# Mutating a minibinder against an ASCH domain-containing protein

The target was an ASCH domain-containing protein from Vampirovibrio.

Target sequence: MAKAINWPQVYRNEVLGEDEQGIHAAFRLGSLYYEHQFWVAGEVVDIRVNHLKVRRGEVVGDLKLCKVGELTAEDFAKHKSDINSVADAITFLSNTYAQPVDTDTVITVVYYKNHPLIAEEIEQADAPNDPHMVS

Starting binder sequence: QPKLSKEEVKNIIREIGDQFPVKSEEVKKKNVEYVIKLLLKEGQKMTAASLKALAITMFSDLDPDD

Predicted complex (target, then binder):
């Protein structure tokens, strides 16, 4: 089963502007990603924005299962720039998943690094934005 | 309090999966079956809105297998 890591459209410029040396984090509600080992270390994945591949990446290390309240300053530094605190994570997750979230809510964290952009991905990044199917 | 039935959960997941652009019906079926496998039990305990949001996120994390 091929895997990706998808980001909402608002993160497009940040995703495309990231270098290959940094480690990035995505937060997913619940334990099911962890329990089923949805991603595994070293797995090459699509990095998607609004369901469209914009670059490639690679999962770094094992998934982390934790409570929202256990997220660290290092985790926030690895997330896209709008999540800087537990309170931000609570708001983001409760809105994304349409359900209450608190400091005891369980999440799965996936860590990844970007692969270098290739010519096709650079050309796509420079193209005018077209309407995308939205679910 | 009424919970979603197994069939209600499956139908929600199928409807969400149908909205994702994939290269073939075989890939769509494979992805839908995988998401049903992962979400069926926990989905019965969720509201329809929360299940839809979880399914959308999970389908978004599946490669359409280009």
């Amino acid at each position: 089963m091929a895997k990706a890591i998808n980001w909402p459209q608002v993160y497009r410029n940040e995703v495309l502007g990231e270098d290959e040396q940094g480690i990035h984090a995505a937060f997913r509600l619940g334990s099911l990603y962890y329990e089923h080992q949805f991603w595994v270390a070293g797995e090459v994945v699509d990095i998607r924005v609004n369901h469209l591949k914009v670059r490639r990446g690679e999962v770094v290390g094992d998934l982390k299962l934790c409570k929202v309240g256990e997220l660290t300053a290092e985790d926030f530094a690895k997330h896209k720039s709008d999540i800087n605190s537990v309170a931000d994570a609570i708001t983001f997750l409760s809105n994304t998943y349409a359900q209450p979230v608190d400091t005891d809510t369980v999440i799965t964290v996936v860590y990844y690094k970007n692969h270098p952009l290739i010519a096709e991905e650079i050309e796509q990044a420079d193209a005018p934005n077209d309407p995308h199917m939205v679910s | 309090q009424p919970k979603l039935s197994k069939e209600e959960v499956k139908n929600i997941i199928r409807e969400i999966g149908d909205q994702f652009p994939v290269k073939s019906e075989e890939v769509k079926k494979k992805n839908v079956e995988y998401v049903i496998k992962l979400l069926l039990k926990e989905g019965q305990k969720m509201t329809a809105a929360s299940l839809k949001a979880l399914a959308i996120t999970m389908f978004s994390d599946l490669d359409p297998d280009d």

All structures and binding changes here were computed by a predictive model, and none was measured.

## 1. Position 63

With D to N at position 63, the binder was predicted to bind about as tightly as the starting design, which remained the incumbent. The binder's loop residue D63 had formed a salt bridge with target R48 while lying close to the like charge of target D46. Neutral N63 hydrogen-bonded to both, and binder D65 took over the salt bridge, which may explain the even trade.

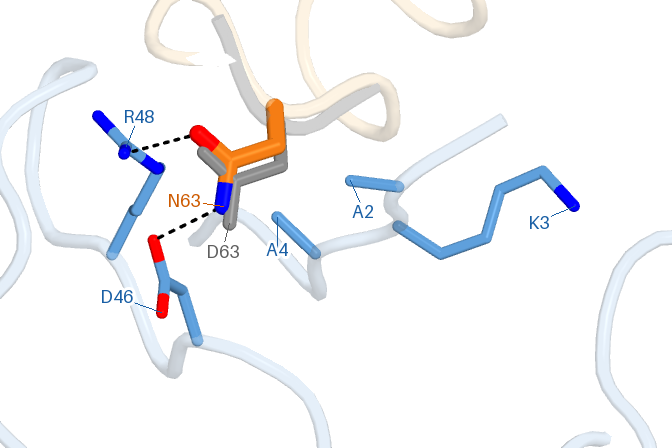
D to N at position 63, with the old side chain gray, the new one orange, and target residues including A2, D46 and R48 blue. The close-ups each come from a single predicted structure, whose polar contacts are dashed; the text goes by what most predictions agree on, which may be fewer bonds.

## 2. Positions 30, 49, 56 and 61

Combining K to M at position 30, A to G at 49, I to S at 56 and D to S at 61 yielded a binder predicted to grip far less firmly than the incumbent. The first three mutations changed little at the interface. In binder helix 3, however, D61 had made a salt bridge with target R28 and hydrogen bonds to target Y33 and the N6 backbone. Short, neutral serine lost these, making it the likeliest cause, though it was not tested alone.

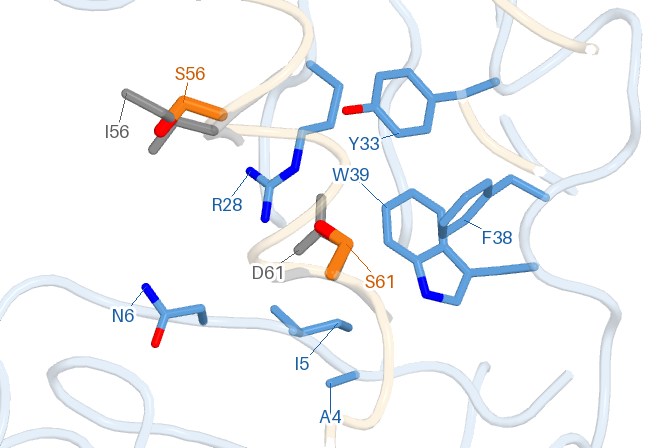
D to S at position 61 and I to S at 56, with target residues including N6, R28 and Y33.

## 3. Position 38

In the variant with L to I at position 38, the binder's predicted hold was stronger, and this became the incumbent. Leucine in binder helix 2 had rested against target H36, whereas isoleucine also reached target L32 and F38. Binder K30 lost its contact with target M1. Isoleucine is the same size as leucine but branches nearer the backbone, so the gain probably came from a better fit to this largely hydrophobic patch.

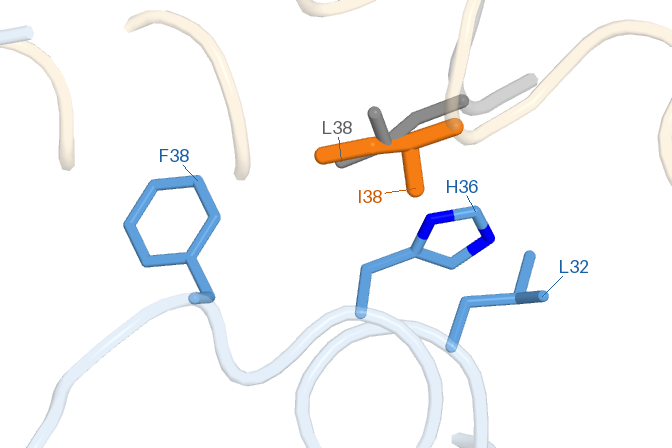
L to I at position 38, with target L32, H36 and F38.

## 4. Positions 38, 39, 50 and 54

Had I to T at position 38, L to I at 39, S to D at 50 and L to F at 54 gone ahead, predicted binding would have fallen below the incumbent's. The binder's smaller, more polar T38 lost target L32 and F38, while position 39 still only grazed L32. In helix 3, binder D50 traded a hydrogen bond to the target's A98 backbone for contact with Q99, and binder F54 added target L32. Reduced packing at 38 was a plausible but unisolated cause.

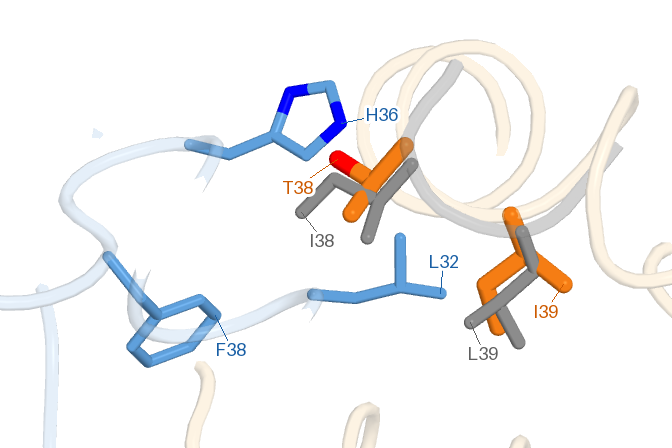
I to T at position 38 and L to I at 39, with target L32, H36 and F38.

## 5. Positions 42, 49, 57 and 61

The next variant carried E to S at position 42, A to V at 49, T to V at 57 and D to N at 61: by prediction, a far poorer binder than the incumbent. Binder N61 hydrogen-bonded to target R28 but lost the salt bridge and its contacts with target Y33. Binder V57 also lost R28, binder S42 scarcely reached target L32, and position 49 stayed peripheral. Asparagine resembles aspartate in shape, so the missing charge may have mattered, alongside the other losses.

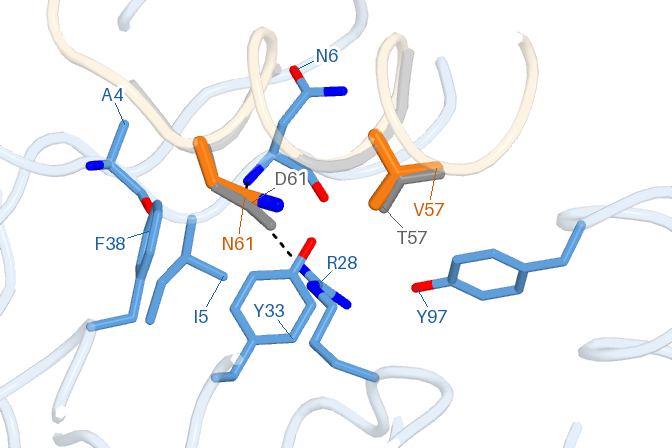
D to N at position 61 and T to V at 57, with target residues including R28, Y33 and Y97.

## 6. Position 54

With L to K at position 54, the binder was predicted to bind less tightly than the incumbent. This helix 3 residue still lay against target Y97 and even gained a hydrogen bond to the target's L29 backbone, so the contacts alone did not explain the decline. Partly burying a charge may have cost more than the new bond repaid.

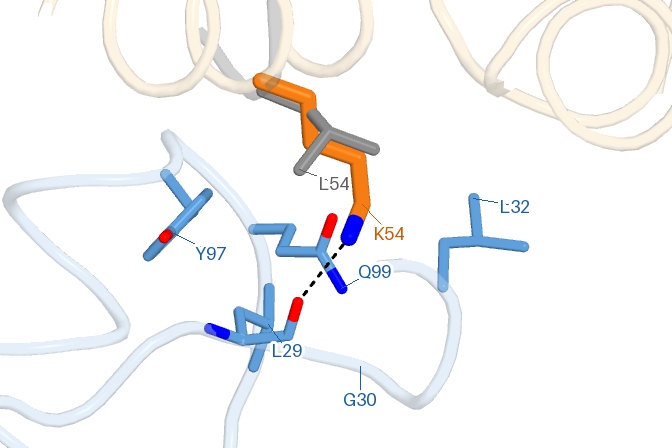
L to K at position 54, with target residues including L29 and Y97.

## 7. Position 49

Mutating A to D at position 49 yielded a binder expected to grip about as firmly as the incumbent, and the mutation was not kept. Both side chains merely brushed target A98 from helix 3, while binder K30 regained target M1 in the variant. At the interface's edge, the new charge could presumably stay in water.

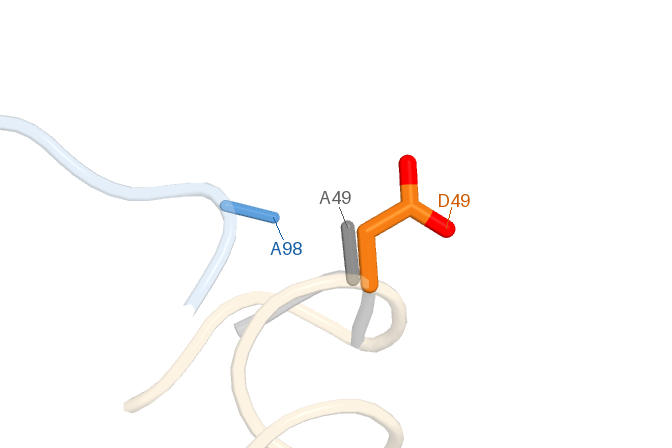
A to D at position 49, with target A98.

## 8. Position 61

In the variant with D to I at position 61, the binder's modelled hold was far weaker than the incumbent's. Isoleucine preserved the backbone hydrogen bond with target A4 and the packing against target Y33, F38 and W39. It could not form the salt bridge to target R28 or the hydrogen bond to Y33, and several neighbouring contacts shifted. As a lone mutation, it strongly suggested that this site needed aspartate's polar interactions despite its aromatic lining.

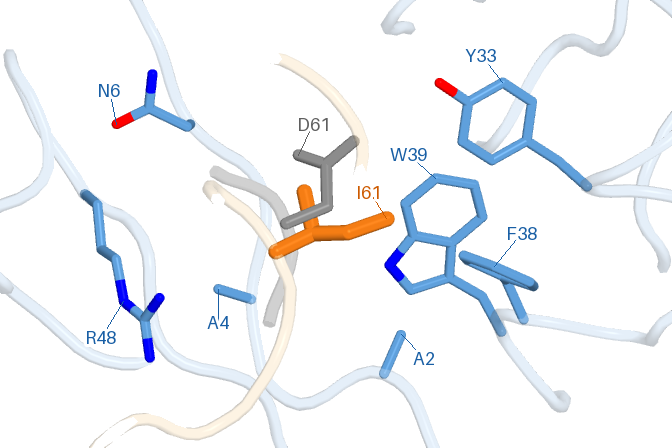
D to I at position 61, with target residues including A4, Y33, F38 and W39.

## 9. Positions 53, 54, 58 and 62

Had A to N at position 53, L to F at 54, M to G at 58 and L to I at 62 been adopted, predicted binding would have dropped far below the incumbent's. Binder N53 gained a hydrogen bond to the target's T96 backbone, and binder F54 reached target L29. However, binder G58 gave up methionine's packing against target Y33 and F38, and the binder's loop residue I62 lost target K3. Glycine removes a side chain and tends to destabilize helices, making it a reasonable suspect.

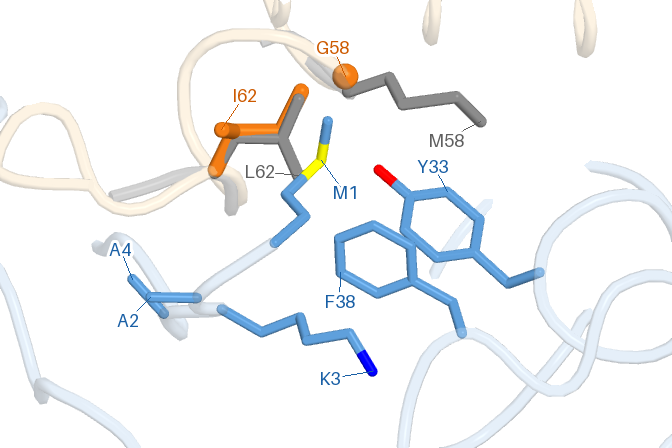
L to I at position 62 and M to G at 58, with target residues including K3, Y33 and F38.

## 10. Position 60

Next came S to H at position 60: predicted to be on par with the incumbent, which stayed. Histidine retained this helix 3 position's contact with target N6 and added packing and a hydrogen bond to target H51. Such bonds can bring little net gain, because they replace bonds to water.

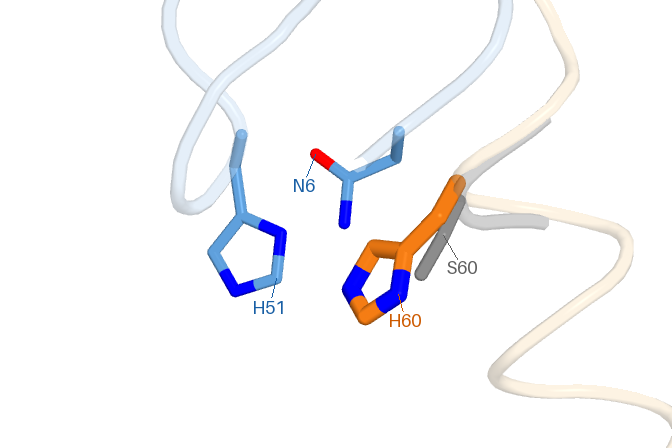
S to H at position 60, with target N6 and H51.

## 11. Position 50

With S to W at position 50, the binder was computed to bind about as tightly as the incumbent, so serine remained. Tryptophan gave up the hydrogen bond to the target's A98 backbone and settled against target L29 and Q99. The site apparently had room for a large ring without rewarding it.

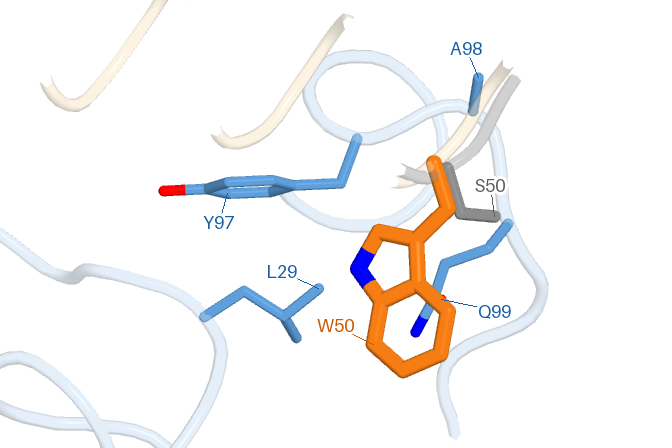
S to W at position 50, with target L29, Y97, A98 and Q99.

## 12. Positions 34, 38, 53 and 63

Together, Y to Q at position 34, I to V at 38, A to I at 53 and D to Y at 63 yielded a binder predicted to grip far less firmly than the incumbent. In helix 2, binder Y34 had covered target M1, K3 and F38, whereas glutamine only skimmed M1. Binder V38 retained just target H36, and binder Y63 lost the backbone bond to target A2 and the salt bridge to R48. Binder I53 added target A98, but the scattered losses seemed to dominate.

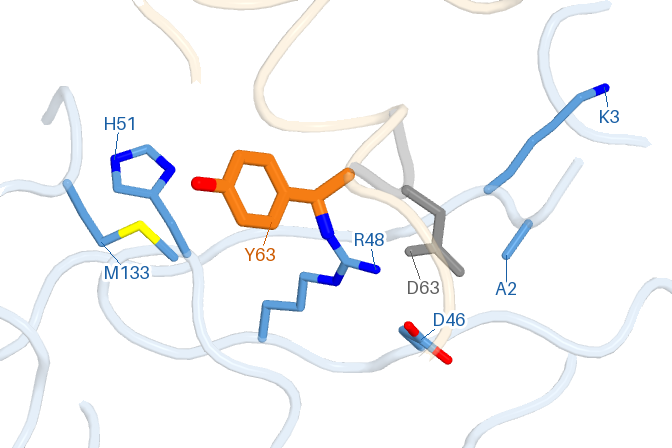
D to Y at position 63, with target residues including A2, D46 and R48.

## 13. Positions 31, 34, 58 and 66

In the variant with N to Q at position 31, Y to V at 34, M to R at 58 and D to M at 66, the predicted hold was far weaker than the incumbent's. The binder could not be placed reliably, so its new contacts were unknown. Previously, binder N31 had grazed target M1, the binder's terminal D66 had touched target A2, and binder Y34 and M58 had both met target F38. Shrinking one of that pair and charging the other may have disrupted their packing.

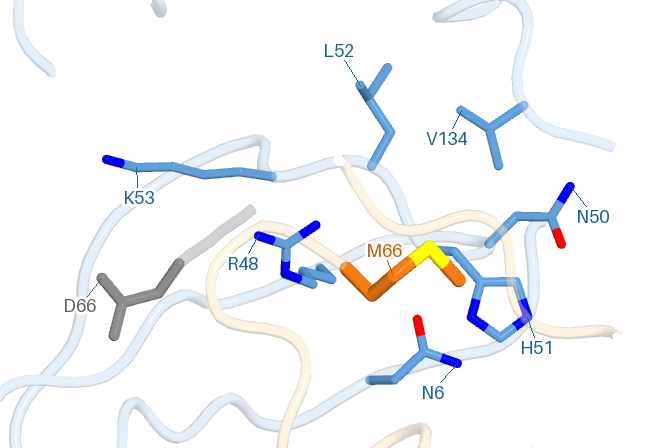
D to M at position 66, with the variant overlaid on the incumbent's pose and target residues including N6, R48 and H51.

## 14. Position 63

Had D to K at position 63 gone ahead, the incumbent would only have been matched in predicted binding. Lysine formed a salt bridge with target D46 in place of aspartate's with target R48, and the backbone bond to target A2 survived. Having a partner for either charge probably made the reversal tolerable.

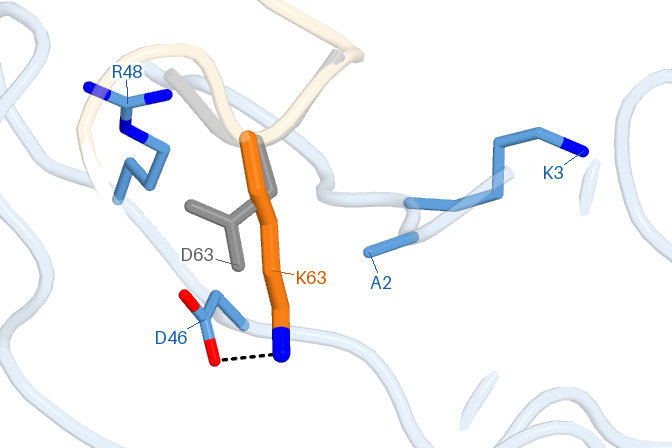
D to K at position 63, with target A2, K3, D46 and R48.

## 15. Positions 2, 20, 50 and 60

This variant combined P to L at position 2, F to M at 20, S to A at 50 and S to G at 60: expected to be level with the incumbent, and not kept. Binder position 2 had no stable target contact either way. In a binder loop, M20 largely withdrew from target H51 while neighbouring P21 took up that contact. Binder A50 exchanged the bond to target A98 for packing against Q99, and binder G60 exchanged target N6 for a backbone hydrogen bond to R48. These trades may have balanced.

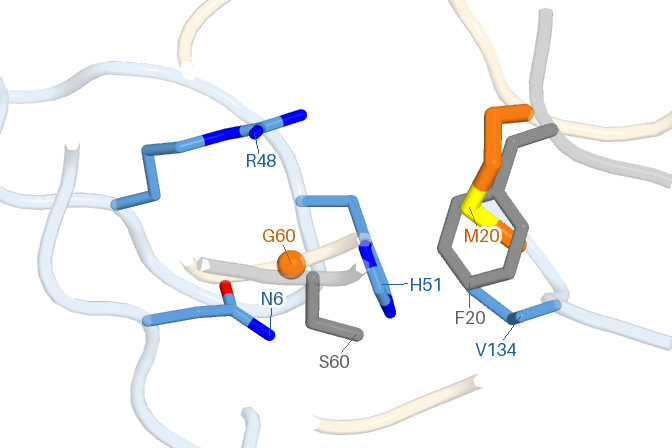
S to G at position 60 and F to M at 20, with target residues including N6, R48 and H51.

## 16. Position 34

With Y to W at position 34, the binder was predicted to bind less tightly than the incumbent. Tryptophan touched the same target residues, M1, K3 and F38, but binder I38 lost its own contact with F38. The larger ring may have fitted less well, although the contacts did not settle the cause.

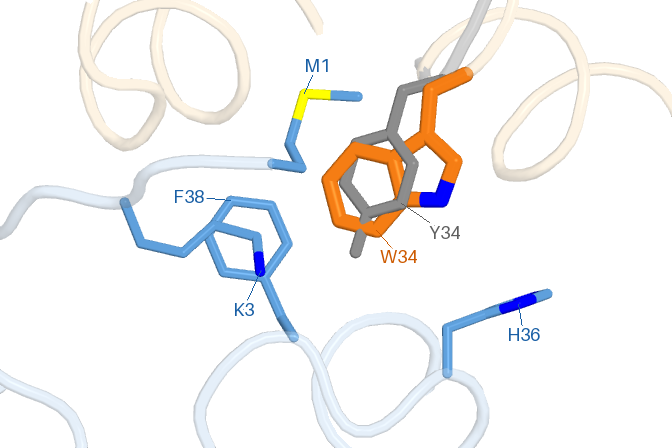
Y to W at position 34, with target M1, K3, H36 and F38.

## 17. Positions 31, 50, 54 and 63

Combining N to H at position 31, S to A at 50, L to H at 54 and D to N at 63 yielded a binder predicted to grip more firmly, and it replaced the incumbent. In helix 2, binder H31 now rested against target M1. Binder H54 kept target Y97, reached L29 and hydrogen-bonded to Q99, which binder A50 also touched. Binder N63 lost the salt bridge to target R48 but hydrogen-bonded to D46, and binder I38 lost target F38. The mutations at 50 and 63 had appeared in neutral variants, which pointed toward the histidines, but neither histidine was tested alone.

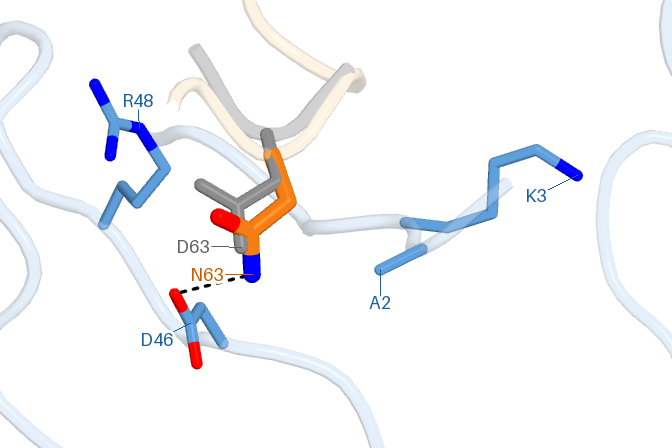
D to N at position 63, with target A2, K3, D46 and R48.

## What this target wants from a binder

Variant 17 was the best design, with a confidently modelled interface and far better predicted binding than the start. It carried L to I at position 38 along with its own four mutations.

Final binder sequence: QPKLSKEEVKNIIREIGDQFPVKSEEVKKKHVEYVIKILLKEGQKMTAAALKAHAITMFSDLNPDD

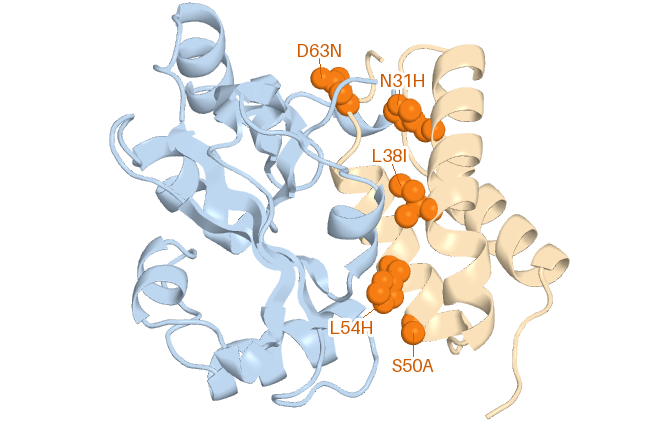
The final complex, with the target pale blue, the binder pale orange, and side chains that differ from the start as orange spheres.

The predictions favored aspartate at binder position 61 as an anchor, paired with target R28 and hydrogen-bonded to target Y33. Around it, they favored close packing by binder Y34 against target M1, K3 and F38, and by binder I38 against target L32 and H36. Binder T57, M58 and L62 supplied further packing, though they were only mutated alongside other positions. The best combination also placed binder H31 against target M1 and binder H54 among target L29, Y97 and Q99.

Binder positions 49, 50 and 60 tolerated the single mutations tried, and 63 accepted D, N or K, each preserving the backbone bond to target A2. The predictions argued against replacing D61, putting lysine at 54 or enlarging Y34 to tryptophan, and less directly against shrinking the binder's side chains at 34, 38 or 58.